# Designing a minibinder against YhcF

The target is YhcF, a GntR-family DNA-binding transcriptional regulator from Actinomycetes. Its site combines an N-terminal strand, a proline-containing loop and a helix bearing acidic side chains.

The target sequence, which may be one domain: MRFVVDPARAEPLHEQIARQVRAAFEAGELRQGERLPPARELADALDVNMHTVLRGYQSLRDLGLVELRRGAGARIRTDARPVGVRLHELVDELRAEGARLGVSRADLARMVAGAEPPRP

The starting binder, 69 residues long: LRIRYRFRYDPDMGIYVLRIDIYDDSDPDRPRFIRIIFILFPLEDGDLLIVLTREANVVTIRSFFFPNQ

Folding the sequences together gives this model.
């Protein structure tokens, strides 16, 4: 996988790091159980503060993508799943079921958004 | 091309780190930085090798399992 960080972007560096890890996992470049480098060494290679990388790793942990390990950095969780693939499959299944039941696309969108159904 | 290397053990992280700096020194008054390679191997796993390569502002990460055969 490849990392590029840009201090001139409005997106904070730790979010840039986290986004690129997530994208690599969803693209299949990182697998479940695969180790990320220790935060110190990735920070040295990227020429950023170590705490920036740690914040990126913590964000990925909070999303359920990685587990943190002392001294060894982070590891992709064995139960992590690509979110984009799963969401796309679920949306396709919902659209197909809605078509079978005669539910309009507008009503499906309302149900997904959590709108209360109108009362009789 | 000039190659400079540094090998160390990091007790806080529990890893070995090999850093390789590659310079273009065809002009001895103006050496140009080309590439840094970091090779990390965790002692506890024994079989895992992480390679970080920096060229310009791009860092490439590759992980290798080193087979025990």
């Amino acid at each position: 996988m490849r990392f590029v960080v840009d201090p001139a972007r409005a997106e904070p560096l730790h979010e840039q790091i986290a986004r690129q890890v997530r994208a690599a996992f969803e693209a299949g470049e990182l697998r479940q159980g695969e180790r990320l480098p220790p935060a110190r060494e990735l920070a040295d290679a990227l020429d950023v503060n170590m705490h920036t990388v740690l914040r990126g790793y913590q964000s990925l942990r909070d999303l359920g993508l990685v587990e943190l390990r002392r001294g060894a950095g982070a590891r992709i969780r064995t139960d992590a799943r690509p979110v984009g693939v799963r969401l796309h499959e679920l949306v396709d299944e919902l659209r197909a079921e809605g078509a079978r039941l005669g539910v309009s696309r507008a009503d499906l969108a309302r149900m997904v958004a959590g709108a209360e159904p109108p009362r009789p | 091309l000039r190659i400079r290397y540094r090998f160390r053990y990091d007790p806080d992280m529990g890893i070995y780190v090999l850093r390789i700096d590659i310079y273009d020194d065809s002009d001895p008054d103006r050496p140009r930085f080309i590439r840094i390679i970091f090779i990390l191997f965790p002692l506890e796993d024994g079989d895992l090798l992480i390679v970080l390569t920096r060229e310009a502002n791009v860092v490439t990460i590759r992980s290798f399992f080193f087979p025990n055969q």

All structures here are computer models, and the effects on binding are predicted from them rather than measured.

At the start, binder Val59 and Ile61, in strand 5, form backbone hydrogen bonds with target Phe3 and Met1. Binder strands 3 and 4 cover the loop and helix, including target Pro37, Glu41 and Ala45. Every substitution is in the binder.

## 1. Leu48Met

Assuming Leu48Met were built, would it beat the starting design at binding? Probably not; they are predicted to be even.

Leu48, in strand 4, rests against target Arg35. Methionine makes no lasting contact, and binder Asp45 loses its salt bridges to target Arg35 and Arg75. These contacts apparently contribute little. Leucine stays.

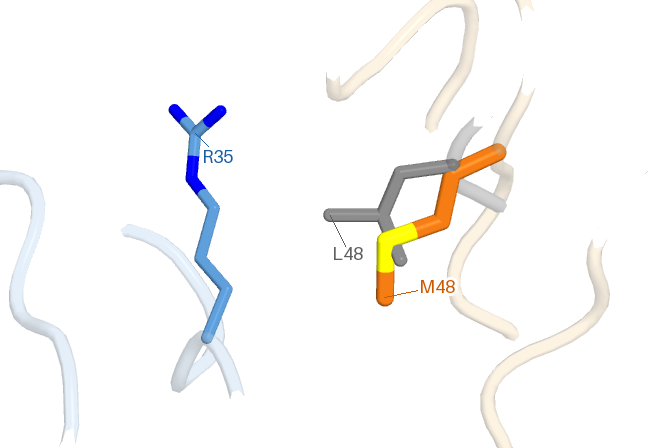
Leu48Met beside target Arg35, with the old side chain gray, the new one orange and target residues blue. Throughout, dashed lines are the polar contacts of just the one model drawn; the discussion ignores those that don't recur across predictions.

## 2. Leu52Asn

What is the verdict on Leu52Asn? Unfavourable, with weaker predicted binding.

Leu52, in strand 4, lies against target Pro37, Glu41 and Ala45. With asparagine, the binder cannot be placed reliably. A polar amide probably suits this patch poorly, since burying it costs hydrogen bonds to water.

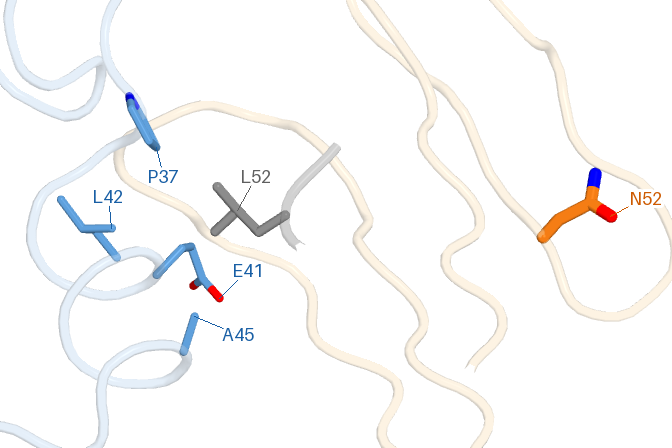
Leu52Asn laid onto the earlier pose, among target Pro37, Glu41, Leu42 and Ala45.

## 3. Phe38Ser

Would ordering Phe38Ser give a better binder? No, an equivalent one is expected.

Phe38, in strand 3, covers target Asp44 and Ala45, whereas serine holds no steady contact. Binder Val17 also leaves target Glu41, while binder Asp12 gains a salt bridge to target Arg40. Either the ring is dispensable or the new bridge compensates. Phenylalanine stays.

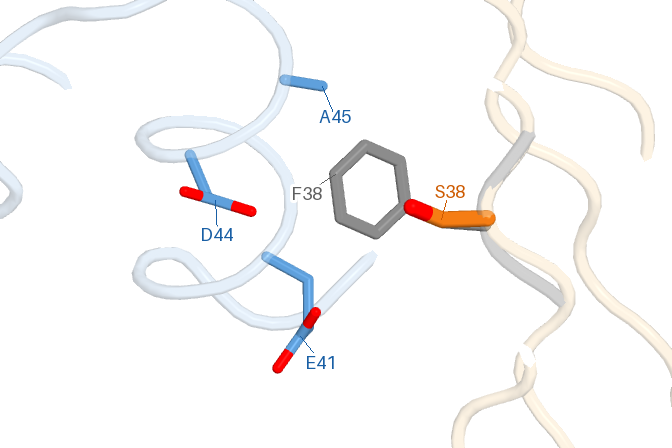
Phe38Ser near target Glu41, Asp44 and Ala45.

## 4. Met13Arg/Asn57Arg

Does Met13Arg/Asn57Arg weaken or strengthen the association? It is predicted to weaken it.

Both positions lie in loops. Met13 contacts target Pro38, Arg40 and Gly71, while Asn57 grazes target Phe3, Val4 and Val5. The variant has no dependable pose. Repulsion from target Arg40 is plausible, but neither substitution can be blamed individually.

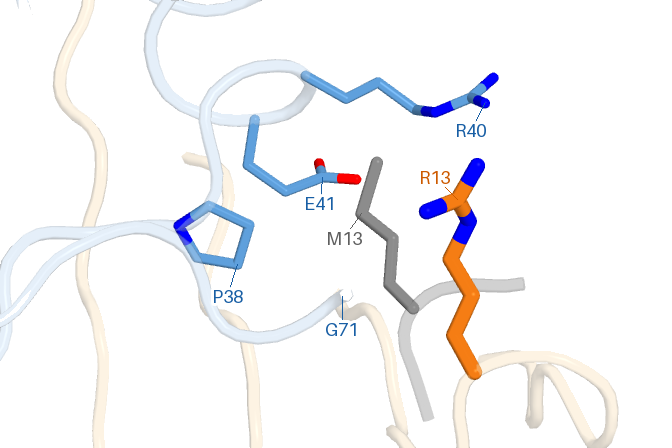
Met13Arg laid onto the earlier pose, near target Pro38, Arg40, Glu41 and Gly71.

## 5. Phe38Val/Arg54Ile

If built, would Phe38Val/Arg54Ile outdo the best design so far? Probably not; its computed binding falls short.

The pair removes the ring over target Asp44 and Ala45 and a strand 4 arginine that brushes target Ala45 and Asp47. No clear binding arrangement emerges. Because serine is tolerated at binder position 38, suspicion falls on losing Arg54, though valine may carry its own cost.

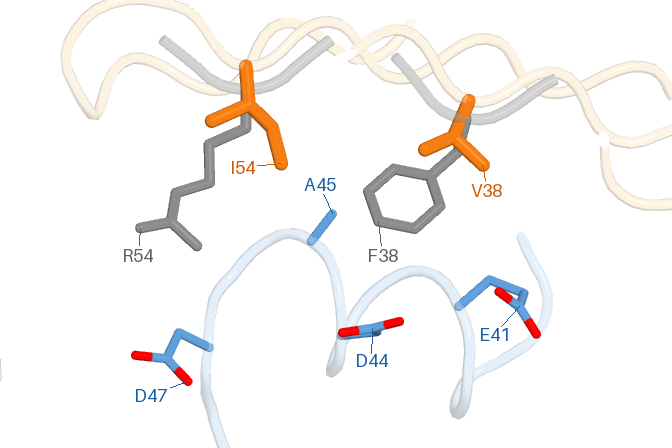
Phe38Val/Arg54Ile overlaid on the earlier pose, with target Glu41, Asp44, Ala45 and Asp47.

## 6. Arg54Glu

How does Arg54Glu fare? Unfavourably: modelled binding weakens.

Although Arg54 touches the target only lightly, reversing its charge leaves the binder's placement uncertain. Glutamate would sit near target Asp47 and probably be repelled. A preference for a positive, hydrogen-bonding side chain here would also fit trial 5.

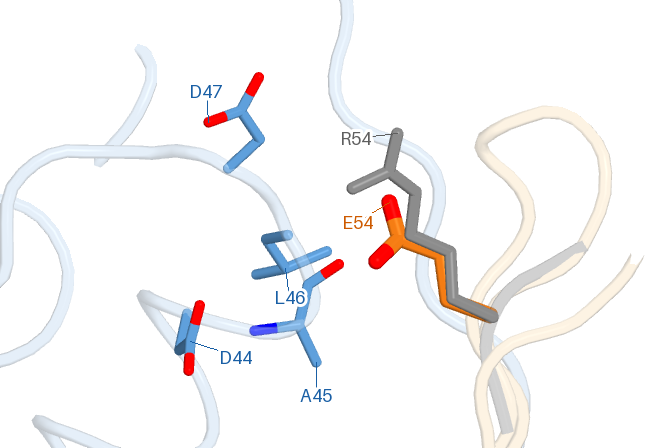
Arg54Glu overlaid on the earlier pose, beside target Asp44, Ala45, Leu46 and Asp47.

## 7. Ser63Asn

Would Ser63Asn be a better binder to order? No, it is predicted to be about equivalent.

Ser63, in strand 5, skims target Glu34 and Arg35. Asparagine hydrogen-bonds to that glutamate and to the arginine's backbone, but binder Asp45 loses its salt bridges to target Arg35 and Arg75. The added hydrogen bonds bring no net benefit, so serine stays.

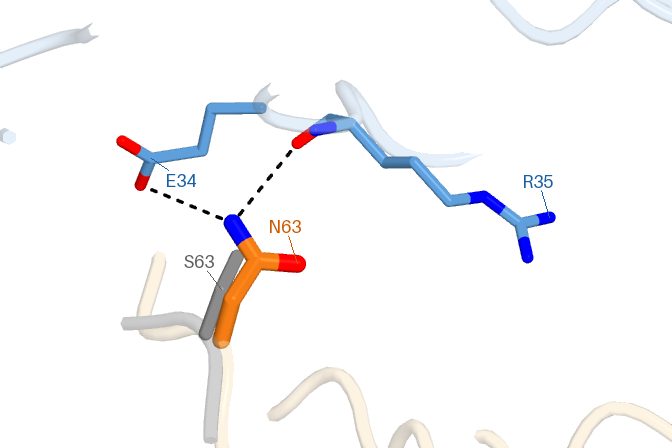
Ser63Asn beside target Glu34 and Arg35.

## 8. Ser63Thr

Does Ser63Thr weaken or strengthen the association? It strengthens it in the prediction, giving a new best design so far.

Threonine itself only grazes target Glu34. Elsewhere, binder Arg35 gains a salt bridge to target Asp44 and a hydrogen bond to its backbone, and binder Arg8 settles against target Arg40. Binder Asp10 escapes the like charge of target Glu41, while binder Phe38 leaves target Asp44 and Ala45. Threonine favours strands, so it may help indirectly by adjusting how the sheet sits.

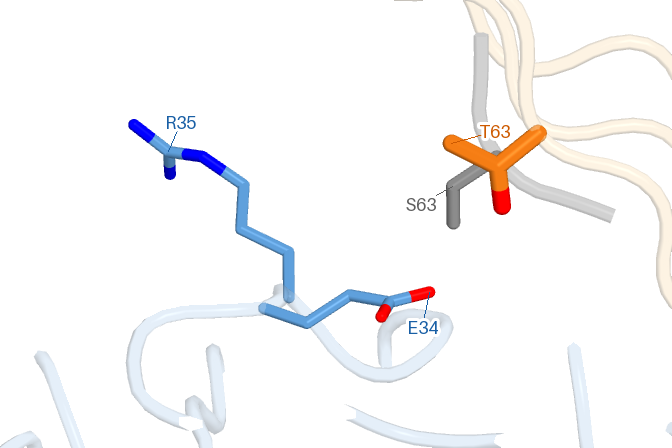
Ser63Thr beside target Glu34 and Arg35.

## 9. Thr60Asp

Assuming Thr60Asp were added, would it beat the best design so far? Probably not; it is expected to fall short.

Thr60, in strand 5, lightly touches target Met1 and Arg2. Aspartate lies against that arginine, binder Asp10 pairs with target Arg40, and binder Phe38 regains its contacts. However, target Asp44 loses its salt bridge with binder Arg19 and its backbone hydrogen bond with binder Arg35, and binder Arg8 leaves target Arg40. These losses seem to outweigh the gains.

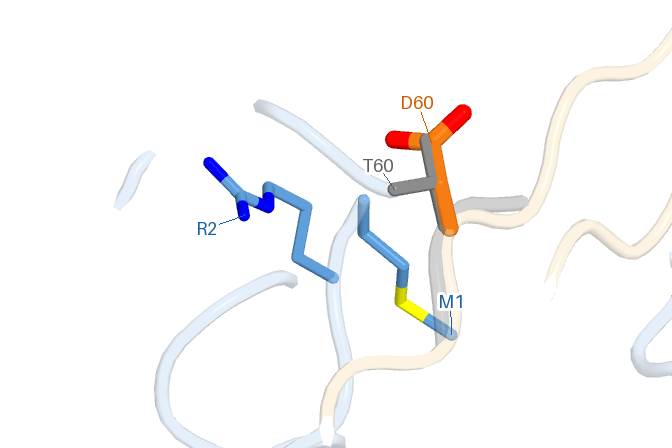
Thr60Asp next to target Met1 and Arg2.

## 10. Ile15Glu

What is the verdict on Ile15Glu? Unfavourable, as predicted binding drops.

Ile15, in strand 2, just reaches target Pro38. Glutamate brings negative charge close to target Glu41, and packing is lost between binder Arg8 and target Arg40 and between binder Ile39 and target Pro38. Repulsion is the likely cause.

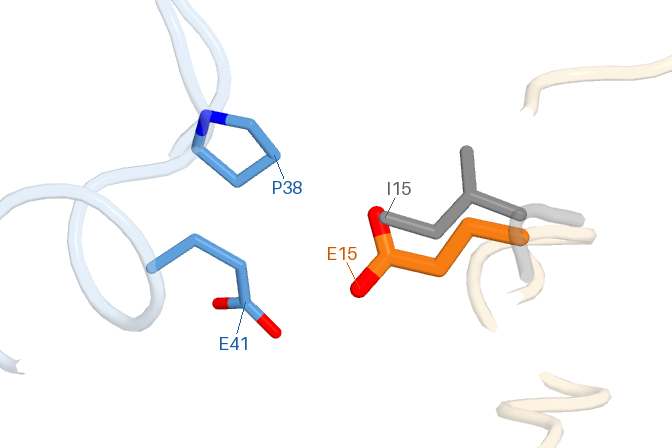
Ile15Glu near target Pro38 and Glu41.

## 11. Thr60Tyr/Ile61Leu

Would ordering Thr60Tyr/Ile61Leu give a better binder? No, a worse one is predicted.

Thr60 makes only glancing contact, but Ile61 pairs with the backbone of target Met1 and nestles against target Met1, Phe3 and Pro37. The variant cannot be docked with confidence. Replacing neighbouring β-branched residues may unsettle the pairing strand, though their separate effects are unknown.

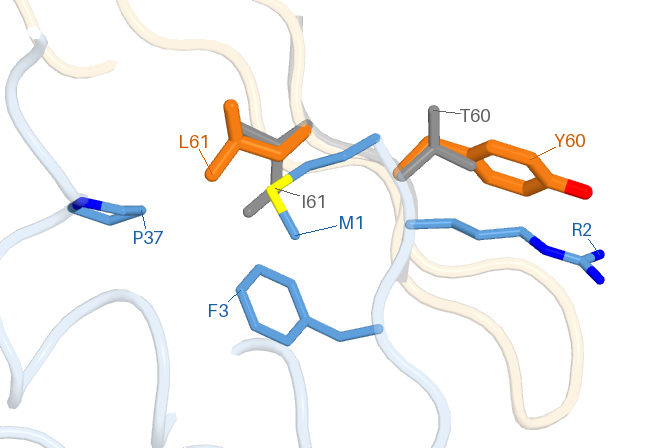
Thr60Tyr/Ile61Leu with target Met1, Arg2, Phe3 and Pro37.

## 12. Met13Trp/Phe41Trp

Does Met13Trp/Phe41Trp loosen or tighten the association? It loosens it, as modelled.

Trp13 keeps methionine's contacts with target Pro38 and Gly71, adds Ala72 and Gly73, and hydrogen-bonds to the Gly71 backbone. In strand 3, however, Trp41 loses phenylalanine's hold on target Arg35 and Pro38. Among other shifts, binder Arg35 releases target Asp44, and binder Asp10 again approaches target Glu41. The combined bulk may displace more useful contacts than it creates.

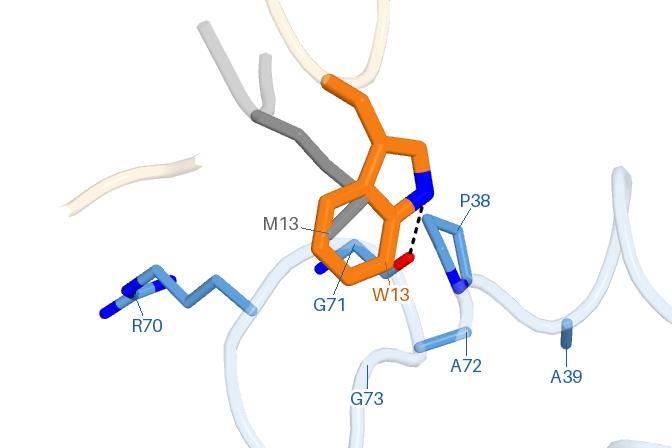
Met13Trp near target Pro38, Gly71, Ala72 and Gly73.

## 13. Arg35Glu

If built, would Arg35Glu beat the best design so far? Probably not; it is predicted to fall far short.

Binder Arg35, in strand 3, engages both the side chain and the backbone of target Asp44. Glutamate cannot donate that hydrogen bond and would turn attraction into repulsion, which probably explains why no reliable pose appears.

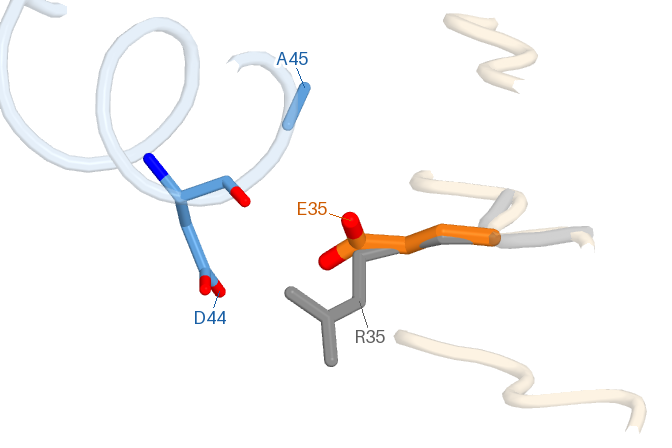
Arg35Glu laid onto the earlier pose, by target Asp44 and Ala45.

## 14. Asp47Ile/Phe64Tyr

What is the verdict on Asp47Ile/Phe64Tyr? Favourable: predicted binding improves greatly, and both substitutions are carried forward.

Neither position, in strands 4 and 5 respectively, holds a steady contact with the target before or after, so contacts do not explain the gain. Isoleucine suits strands better than aspartate and might steady the sheet, but neither substitution is tested alone.

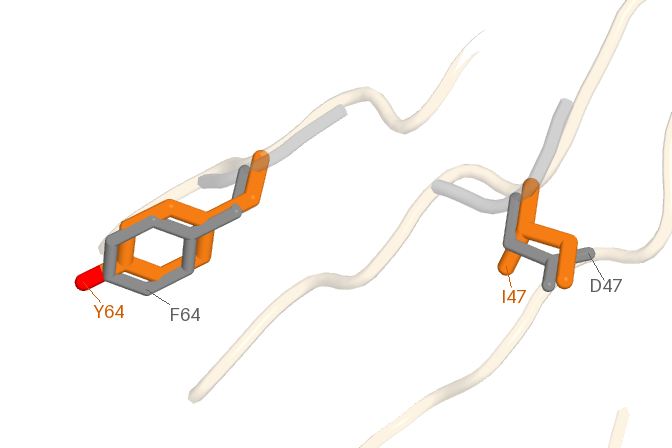
Asp47Ile/Phe64Tyr, with no target residue close enough to draw.

## 15. Ile61Met

Would ordering Ile61Met give a better binder? Yes, a better one is expected, and the substitution is kept.

Methionine preserves isoleucine's backbone hydrogen bond with target Met1 and its packing against target Met1, Phe3 and Pro37. Since the partners are unchanged, the longer, more flexible side chain may simply fit this nonpolar patch more closely.

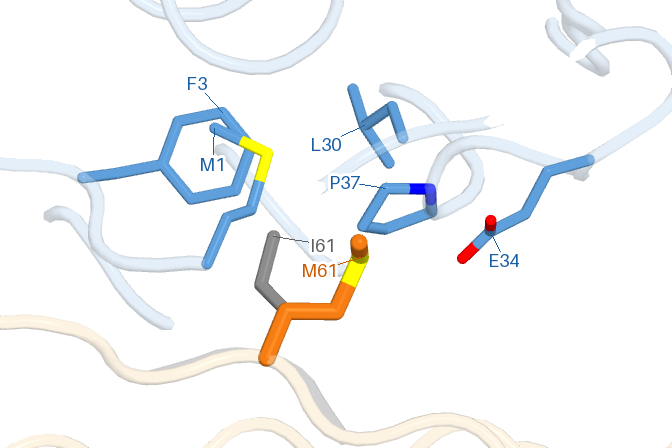
Ile61Met among target Met1, Phe3, Leu30, Glu34 and Pro37.

## 16. Arg54Leu/Val59Ala

Does Arg54Leu/Val59Ala weaken or strengthen the association? It is predicted to weaken it greatly.

By now, Arg54 hydrogen-bonds to the backbone of target Ala45 and Leu46. Val59 rests on those same residues while pairing with target Phe3. The variant finds no convincing pose. Leucine's side chain cannot hydrogen-bond and alanine offers less packing surface, so either or both could be responsible.

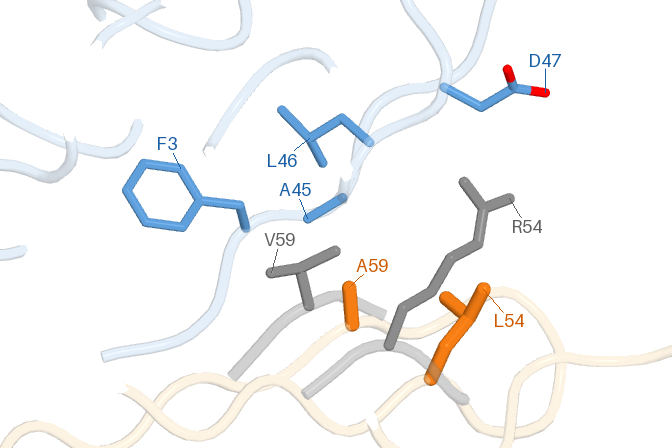
Arg54Leu/Val59Ala overlaid on the earlier pose, with target Phe3, Ala45, Leu46 and Asp47.

## What this target wants from a binder

The best design overall is Asp47Ile/Ile61Met/Ser63Thr/Phe64Tyr. It has a confidently modelled interface and is predicted to bind far better than the start.

Its sequence: LRIRYRFRYDPDMGIYVLRIDIYDDSDPDRPRFIRIIFILFPLEDGILLIVLTREANVVTMRTYFFPNQ

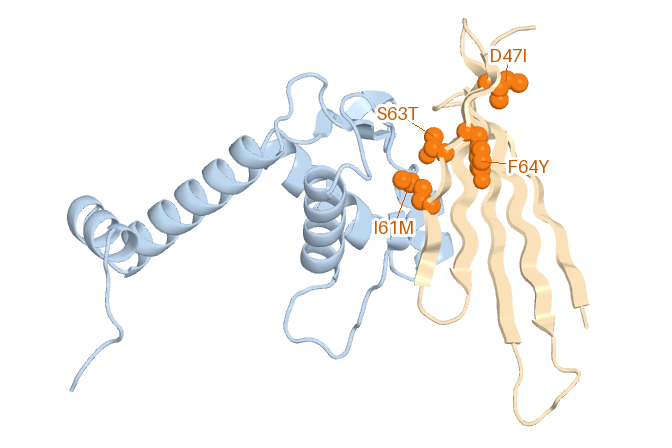
The final complex, with the target pale blue, the binder pale orange and side chains that differ from the start as orange spheres.

The predictions favour a strand that pairs with target Met1 and Phe3, carrying valine at binder position 59 and methionine at 61. Beside it, nonpolar binder Ile50 and Leu52 cover target Pro37. In the final model, binder Ile37, Ile39 and Phe41 supply strand 3's packing against the helix and loop.

Around the acidic helix, the models favour arginines: binder Arg8 meets target Glu41, binder Arg19 and Arg35 meet target Asp44, and binder Arg54 reaches the backbone at the helix end. They also favour binder Thr63 and the Ile47/Tyr64 pair, despite little or no direct contact.

The predictions argue against acidic side chains at binder positions 15, 35, 54 and 60, asparagine at 52, paired tryptophans at 13 and 41, and losing Arg54 and Val59 together. Added contacts are not expected to help when they come at the cost of the arginines' hold on target Asp44.